# Nanobody substitutions against a GIY-YIG domain-containing protein from Sediminibacterium sp. KACHI17

The nanobody covers a patch of its target where a helix, an edge of a β-sheet and the C-terminal stretch lie together, mixing exposed hydrophobic side chains with charged ones.

Target sequence: MAYYVYIIQSLSDNSFYKGFTESPLQRLAQHNNKESNFTSKKTPWKLVYVEELVSEKEALIREKNLKKAMVERIESLIMHPKNIINHFQ

Starting nanobody (VHH, 119 residues): QVKLQESGGGLVQPGGSLRLSCASSVPVSSLQGMGWYRQAPGKQRELVAGISGRGYPFYADSVKGRFTISRDDAKNTVFLQMNSLTTEDTAVYYCNAKHIEGLILRSYWGQGTQVTVSS

Co-folded model of the target and the binder:
């Protein structure tokens, strides 16, 4: 079973949201269909980062760390080789 | 579709300098990021330097202080100034751009340009 951390960016205010999921594309669609209260007011969202983790525990730890990261760090992650977003096209 | 055209590679002596250029077919101000990767024979491609869509530069530890990335919006071009080159910098250097299409980030690559540092 694969777990992914992901980062989406709001087209309305450029803010970032970090989460984890088993299905990045389905999760993006759920955010953009306003199926999450936290993100529904800032739709639409664009997917900018996907990273695979070996377990749910590791994904939760990674998500927690990404939520603490400064914007400059998040922007550099978009370029990082760990970003496997091209697998989800 | 973003098309990237690289130039500026070549042969240089240790301690020398080179400037790589990467011209974009779309405004560089519209991209979510641009940067340079390199791949030496038998090694994995690694990020060397990047510049975010907002203009924030970032560097691999191995090149900090020697390399400078910059962006010229009027020329739709990103540059990599490489100073104090050593043989460890020998690699094919690839330009990369990140662009959002259909609400998902896409990656575009140049053809690569060879940098060779040797006496």
């Amino acid at each position: 079973m694969a777990y992914y951390v992901y980062i989406i960016q709001s087209l309305s205010d450029n803010s970032f949201y970090k989460g984890f999921t088993e299905s990045p594309l389905q999760r993006l669609a759920q955010h953009n269909n306003k199926e999450s209260n936290f993100t529904s007011k800032k739709t639409p969202w664009k997917l900018v980062y996907v990273e695979e983790l070996v377990s749910e525990k590791e994904a939760l730890i990674r998500e927690k760390n990404l939520k603490k990261a400064m914007v400059e760090r998040i922007e550099s992650l978009i370029m990082h080789p760990k970003n496997i977003i091209n697998h989800f096209q | 579709q973003v098309k990237l055209q690289e130039s500026g590679g070549g042969l240089v002596q240790p301690g020398g300098s080179l400037r790589l250029s990467c011209a974009s077919s779309v405004p560089v101000s519209s991209l979510q990021g641009m940067g340079w990767y390199r791949q030496a024979p038998g090694k994995q491609r690694e990020l060397v330097a990047g510049i975010s869509g907002r203009g924030y530069p970032f560097y691999a530890d191995s090149v900090k202080g020697r390399f400078t990335i910059s962006r010229d919006d009027a020329k739709n071009t990103v540059f990599l100034q490489m100073n104090s080159l050593t043989t460890e910098d020998t690699a094919v250097y690839y330009c990369n751009a990140k662009h959002i299409e259909g609400l998902i980030l896409r990656s575009y690559w140049g053809q690569g340009t060879q940098v060779t540092v040797s006496s």

Numbering runs sequentially along each chain, with no antibody scheme. All structures and binding outcomes here are computational estimates, and none has been measured.

At the start, the binder's CDR2 faces the target helix carrying Glu75, Ser76, Ile78 and Met79, while its framework residues Tyr37 and Leu47 also meet Met79. In CDR3, Leu103 and Leu105 form backbone hydrogen bonds with the target's own Leu47, a strand residue. Each variant is made from, and compared with, the working design, meaning the best one so far.

## F58A

Binder Phe58, in CDR2, rests against target Ser76 and Met79. With alanine here, the complex is predicted to form far less readily.

Ala58 touches only target His80, and the pose shifts: binder Tyr37 loses its hold on Met79, and Ser52 its hydrogen bond to Glu75. A methyl group is probably too short to brace the binder against the helix. Phe58 stays.

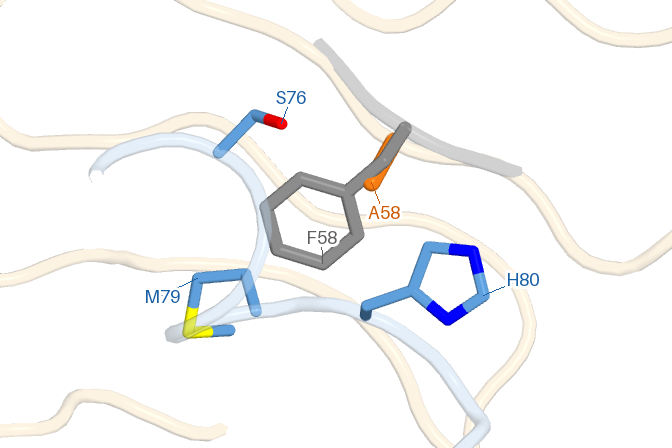
F58A near target Ser76, Met79 and His80, with the old binder laid onto the new pose; close-ups show the old side chain gray, the new one orange and target residues blue. Here and below, any dashes link polar atoms that lie close in one sampled model; a bond that most other predictions lack is treated as absent in the text.

## R54K

Binder Arg54, in CDR2, forms a salt bridge with target Glu75. The lysine variant is expected to be a worse binder.

Lys54 still touches Glu75, but the salt bridge is gone. Although the charge is conserved, lysine's shorter reach and single amino group may suit this geometry less well than a guanidinium. Arg54 is retained.

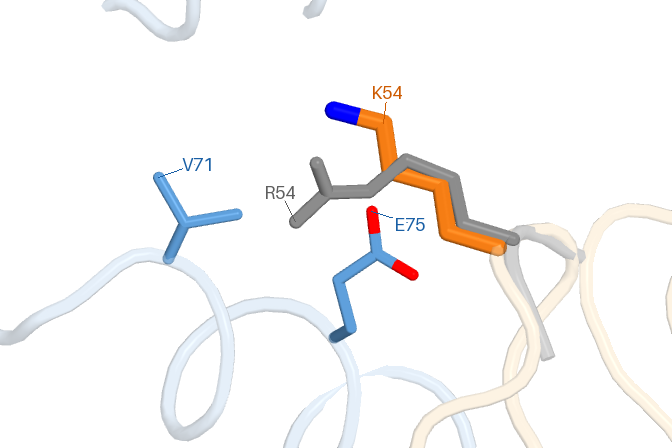
R54K with target Val71 and Glu75.

## I100V

Binder Ile100, in CDR3, lies against target Lys46. With valine, modelled affinity is higher than that of the working design.

Val100 keeps the same contact, so the contacts do not explain the gain. Possibly a β-branched side chain one carbon smaller fits more comfortably beside the strand. I100V enters the working design.

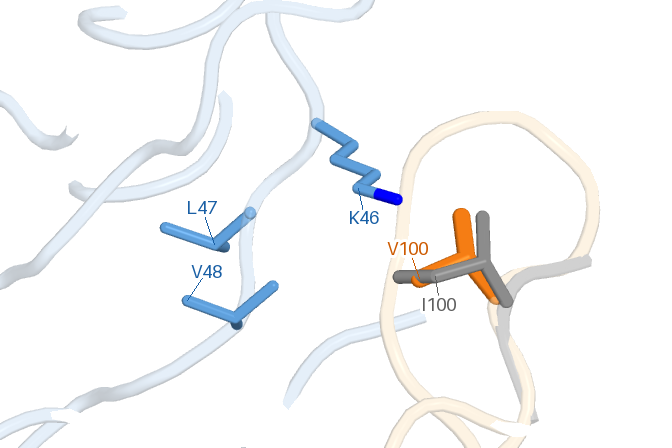
I100V with target Lys46, Leu47 and Val48.

## F58L

Leucine replaces the binder's Phe58, the ring that meets target Ser76 and Met79. The prediction is weakened binding.

Leu58 touches Met79 and His80 but not Ser76, and binder Tyr37 and Leu47 both slip off the Met79 side chain. As with alanine, losing Ser76 goes with a shifted framework, which suggests that hydrophobicity alone is not enough here. The working design keeps Phe58.

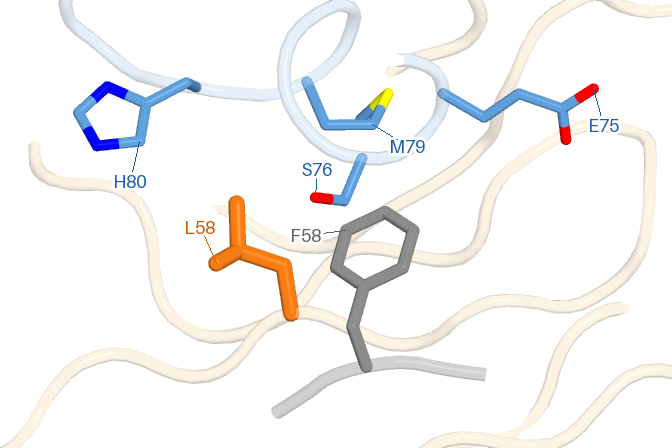
F58L with target Glu75, Ser76, Met79 and His80.

## V100W

Binder Val100, which touches target Lys46, becomes tryptophan. Following this substitution, the target is expected to be bound far worse.

Trp100 reaches Val48 as well as Lys46, but binder Leu105 loses target Ile78 and Ile85. The indole probably pushes CDR3 out of its seat, consistent with the earlier preference for valine over isoleucine. Val100 stays.

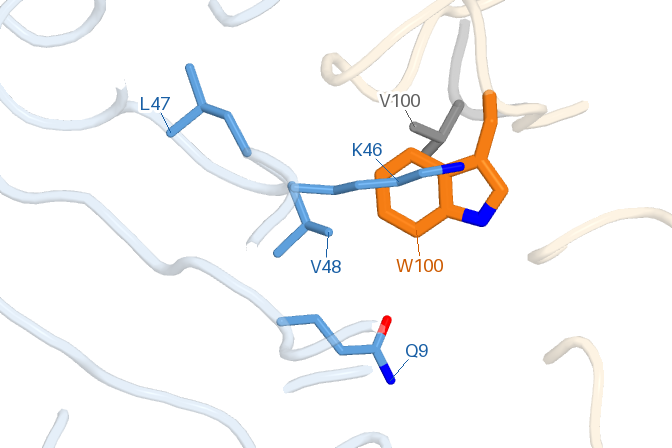
V100W with target Gln9, Lys46, Leu47 and Val48.

## Q32R

Binder Gln32, in CDR1, only grazes target Lys46. On changing it to arginine, the modelled complex forms less readily.

Arg32 gains a hydrogen bond to target Gln9 and a salt bridge with Glu75, but brings its positive charge close to Lys46. Meanwhile binder Ser52 loses its hydrogen bond to Glu75, and Lys98 its contact with Ile78. Repulsion and the disturbance of neighbours likely outweigh the new bonds. The substitution is dropped.

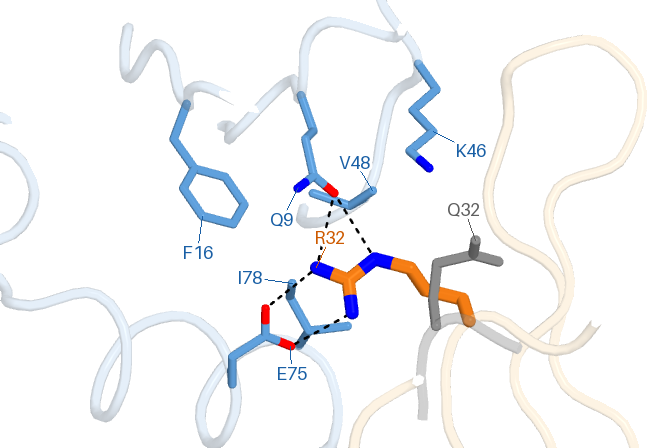
Q32R with target Gln9, Phe16, Lys46, Val48, Glu75 and Ile78.

## S107Y

Binder Ser107, in CDR3, makes marginal contact with target Asn86. Tyrosine here gives what is predicted to be a far worse binder.

Tyr107 hydrogen-bonds to the backbone of target Asn83 and lies against Ile85 and Asn86. However, binder Tyr37 and Leu47 lose side-chain contact with Met79, and Leu105 leaves Ile78. The ring seems to gain its peripheral contacts by levering the binder off the central helix. Ser107 remains.

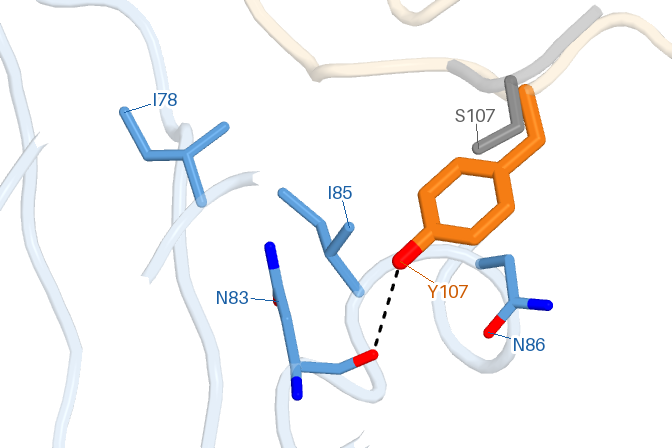
S107Y with target Ile78, Asn83, Ile85 and Asn86.

## S52Y

Binder Ser52, in CDR2, touches target Glu75 and hydrogen-bonds to it. The tyrosine variant's computed affinity is higher than the working design's.

Tyr52 lies against target Phe16, Glu75, Ile78 and Met79, and hydrogen-bonds to Gln9. The ring appears to fill a largely hydrophobic space that serine left empty, with its hydroxyl finding a partner at the far side. That seems to outweigh the loss of both the serine's hydrogen bond and the salt bridge from binder Arg54 to Glu75. S52Y is carried forward alongside I100V.

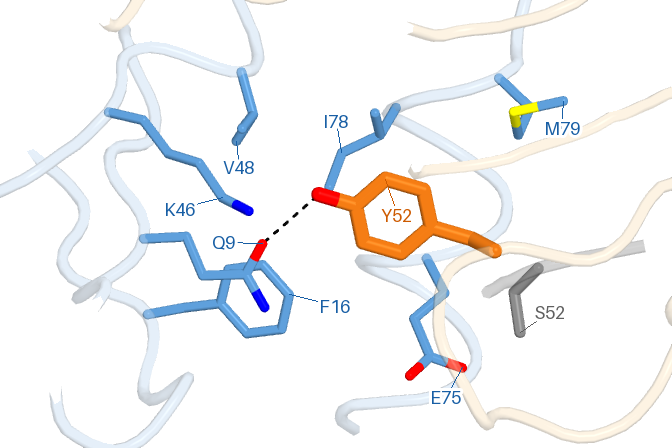
S52Y with target Gln9, Phe16, Lys46, Val48, Glu75, Ile78 and Met79.

## G35D

Binder Gly35, in CDR1, just brushes target Met79. With aspartate, predicted binding is greatly weakened.

The variant cannot be placed reliably on the target, so there are no new contacts to interpret. A side chain may simply have no room here, and a carboxylate would also be costly to bury beside methionine. Gly35 is kept.

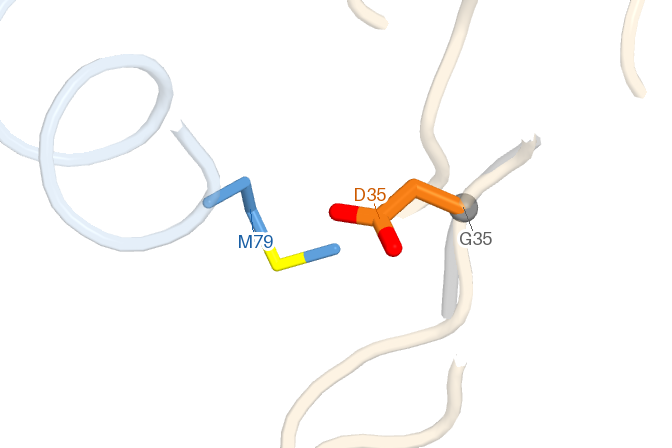
G35D near target Met79, with the variant laid onto the earlier design's pose.

## Q32Y

Binder Gln32, still at the fringe of target Lys46, becomes tyrosine. The target is expected to be bound far worse than by the working design.

Tyr32 hydrogen-bonds to target Gln9 and touches Lys46, Val48 and Ile78, while binder Tyr52 loses both Gln9 and Phe16. The two tyrosines apparently compete for one site. Like arginine, a larger residue at 32 seems to gain contacts at the expense of position 52. Gln32 stays.

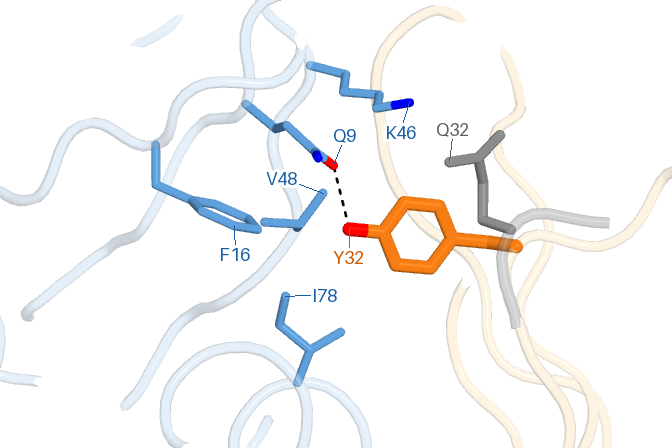
Q32Y with target Gln9, Phe16, Lys46, Val48 and Ile78.

## L103M

Binder Leu103, in CDR3, touches target Leu11 and pairs through its backbone with target Leu47. With methionine, the complex is predicted to form about as readily.

Met103 preserves both interactions and also reaches target Pro44, Trp45 and Lys46. The backbone pairing may be what counts, and the added contacts could be offset by the cost of ordering a flexible side chain. The working design keeps Leu103.

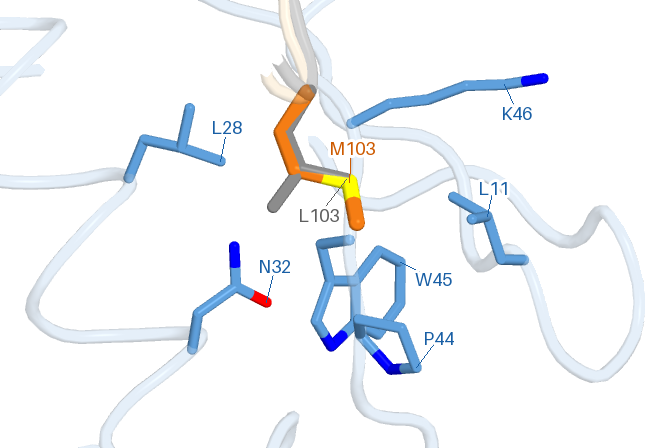
L103M with target Leu11, Leu28, Asn32, Pro44, Trp45 and Lys46.

## I104V

Binder Ile104, in CDR3, contacts target Leu25, Ile85 and Gln89. Valine is computed to be a roughly neutral change.

Val104 keeps Ile85 and trades the other two for target Leu47, while binder Gln32 gains a hydrogen bond to Lys46. Either branched hydrophobic residue seems to cover this patch adequately. Ile104 is retained.

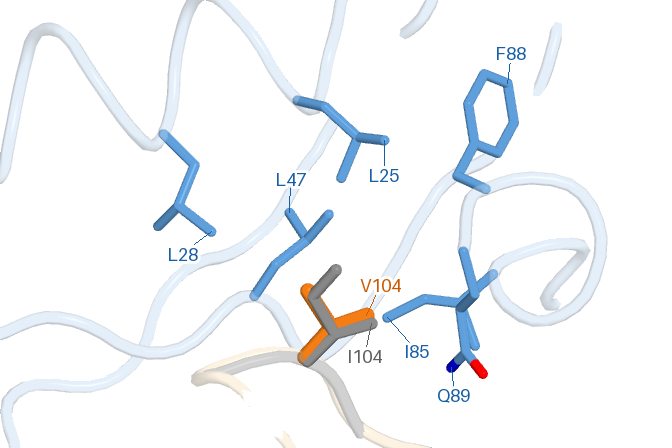
I104V with target Leu25, Leu28, Leu47, Ile85, Phe88 and Gln89.

## I51F

Binder Ile51, in CDR2, has only slight contact with target Met79. The phenylalanine variant's modelled affinity is about the same as the working design's.

Phe51 is equally remote from the target, probably because this side chain points into the nanobody. The hydrogen bond from binder Gln32 to target Lys46 appears again, without evident benefit. Ile51 stays.

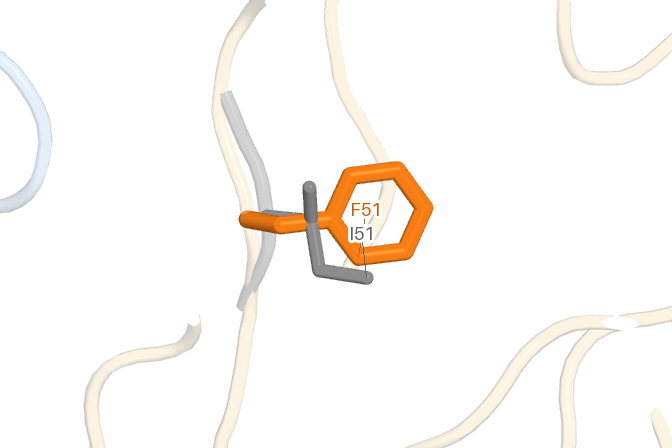
I51F, with no target residue close enough to be drawn.

## M34I

Binder Met34, in CDR1, likewise only skims target Met79. With isoleucine, predicted binding is essentially unchanged.

Ile34 engages the target no further, and binder Gln32 once more bonds to Lys46. This position probably serves the nanobody's core, where one hydrophobic residue can stand in for another. The substitution is not carried forward.

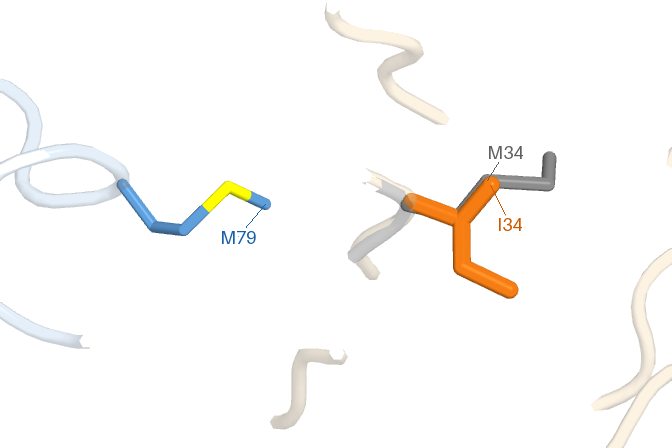
M34I with target Met79.

## Y52H

Binder Tyr52 bonds to target Gln9 and lies against Phe16, Glu75, Ile78 and Met79. Following a change to histidine, the target is expected to be bound far worse.

His52 retains only Glu75. Binder Gln32 picks up hydrogen bonds to Gln9 and Lys46, but these do not compensate. The smaller, more polar imidazole seems, like serine, unable to fill the hydrophobic space or span it to Gln9. Tyr52 remains.

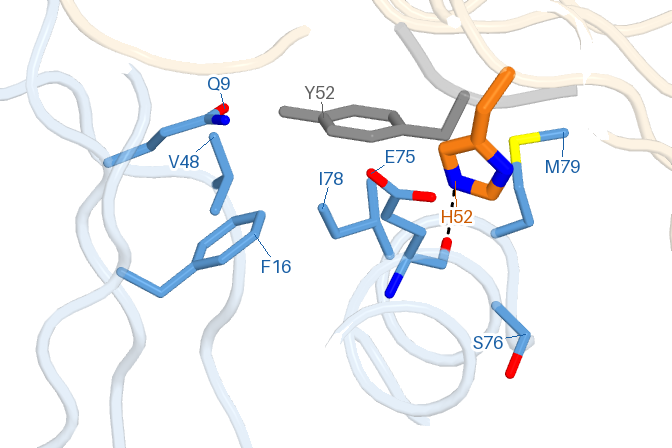
Y52H with target Gln9, Phe16, Val48, Glu75, Ser76, Ile78 and Met79.

## F58Q

Binder Phe58, which now touches target Glu75, Ser76 and Met79, becomes glutamine. The modelled complex forms about as readily as before.

Gln58 gives up Glu75 and Met79 but stays against Ser76 and hydrogen-bonds to it. Elsewhere, binder Leu47 loses Met79 and Lys98 gains Ile78. Contact with Ser76 distinguishes phenylalanine and glutamine from alanine and leucine, so it may matter more than aromaticity. Only glutamine was tried alongside Tyr52, however, which may itself steady the helix contact. Phe58 is kept.

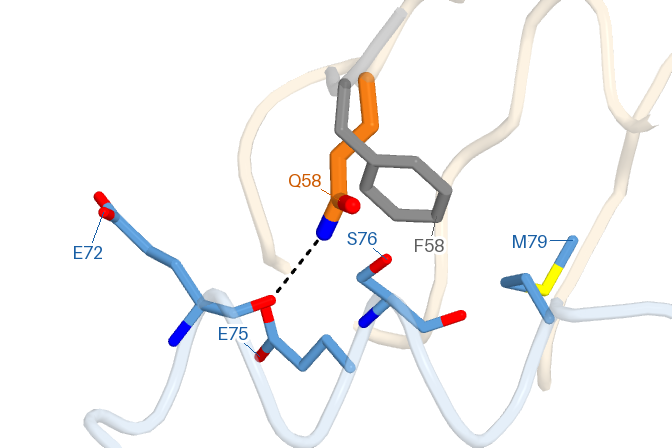
F58Q with target Glu72, Glu75, Ser76 and Met79.

## G35F

Phenylalanine replaces binder Gly35, at the margin of target Met79. The variant is predicted to be a far worse binder.

As with aspartate, no dependable binding arrangement emerges. Since a charged and a hydrophobic residue fare alike, lack of space is the likelier cause, though disruption of the nanobody's own fold is also possible. Gly35 stays.

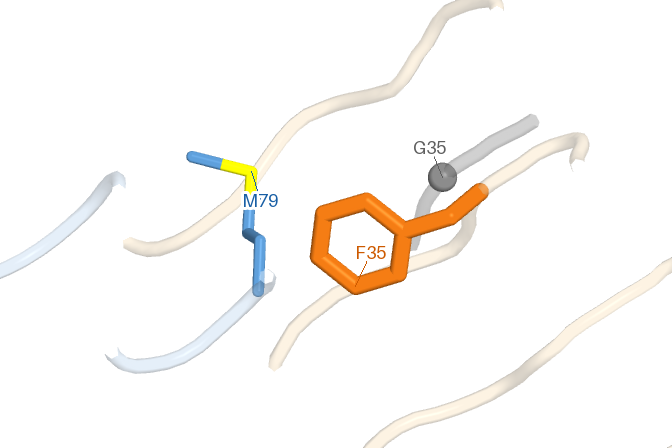
G35F with target Met79.

## K98L

Binder Lys98, in CDR3, lies against target Met79. With leucine, computed affinity is lower than the working design's.

Leu98 still touches Met79, and binder Gln32 gains its bond to Lys46, so the contacts leave the decline unexplained. Lysine's unbranched chain or its charge may suit the surroundings better. Lys98 is retained.

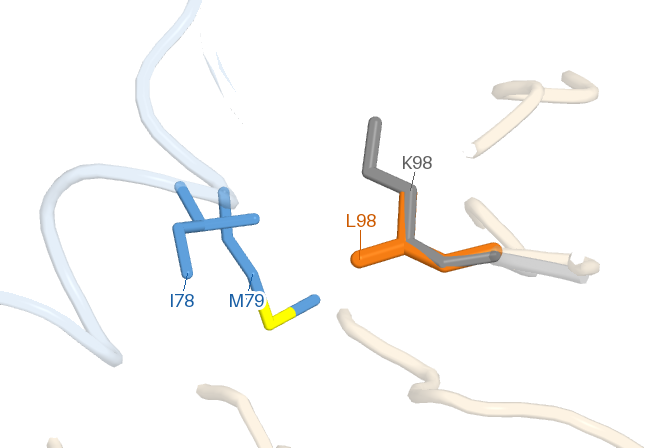
K98L with target Ile78 and Met79.

## The final design

The best design overall carries I100V and S52Y. It is predicted to bind far better than the starting nanobody, and its interface is modelled with confidence.

Final sequence: QVKLQESGGGLVQPGGSLRLSCASSVPVSSLQGMGWYRQAPGKQRELVAGIYGRGYPFYADSVKGRFTISRDDAKNTVFLQMNSLTTEDTAVYYCNAKHVEGLILRSYWGQGTQVTVSS

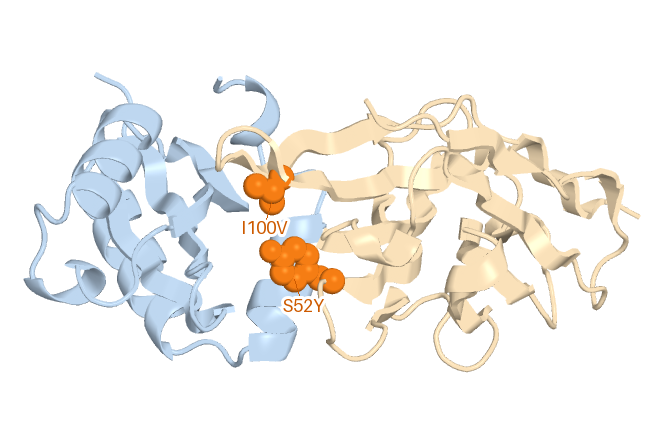
The whole final complex, with the target pale blue, the binder pale orange and the side chains that differ from the start as orange spheres.

## What this target wants from a binder

The predictions favor a binder that gathers around target Met79, using its own Tyr37, Leu47, Tyr52, Phe58 and Lys98. Position 52 does best with tyrosine, which covers target Phe16, Ile78 and Met79 while bonding to Gln9. Position 58 appears to need a side chain that reaches target Ser76, whether phenylalanine or glutamine. Lysine is preferred to leucine at 98, and arginine to lysine at 54, although that comparison predates Tyr52 and the loss of the salt bridge.

Along the target's strand, the models favor a small valine at binder position 100 and keep the backbone pairing of residues 103 and 105 with target Leu47. Similar hydrophobic residues are tolerated at 103 and 104, and the changes tried at 34 and 51 make little difference.

The predictions argue against replacing binder Gly35, against bulky residues at 32, 100 and 107, and against a positive charge beside target Lys46. New contacts tend not to pay when they displace existing ones from the helix or from the site that Tyr52 fills.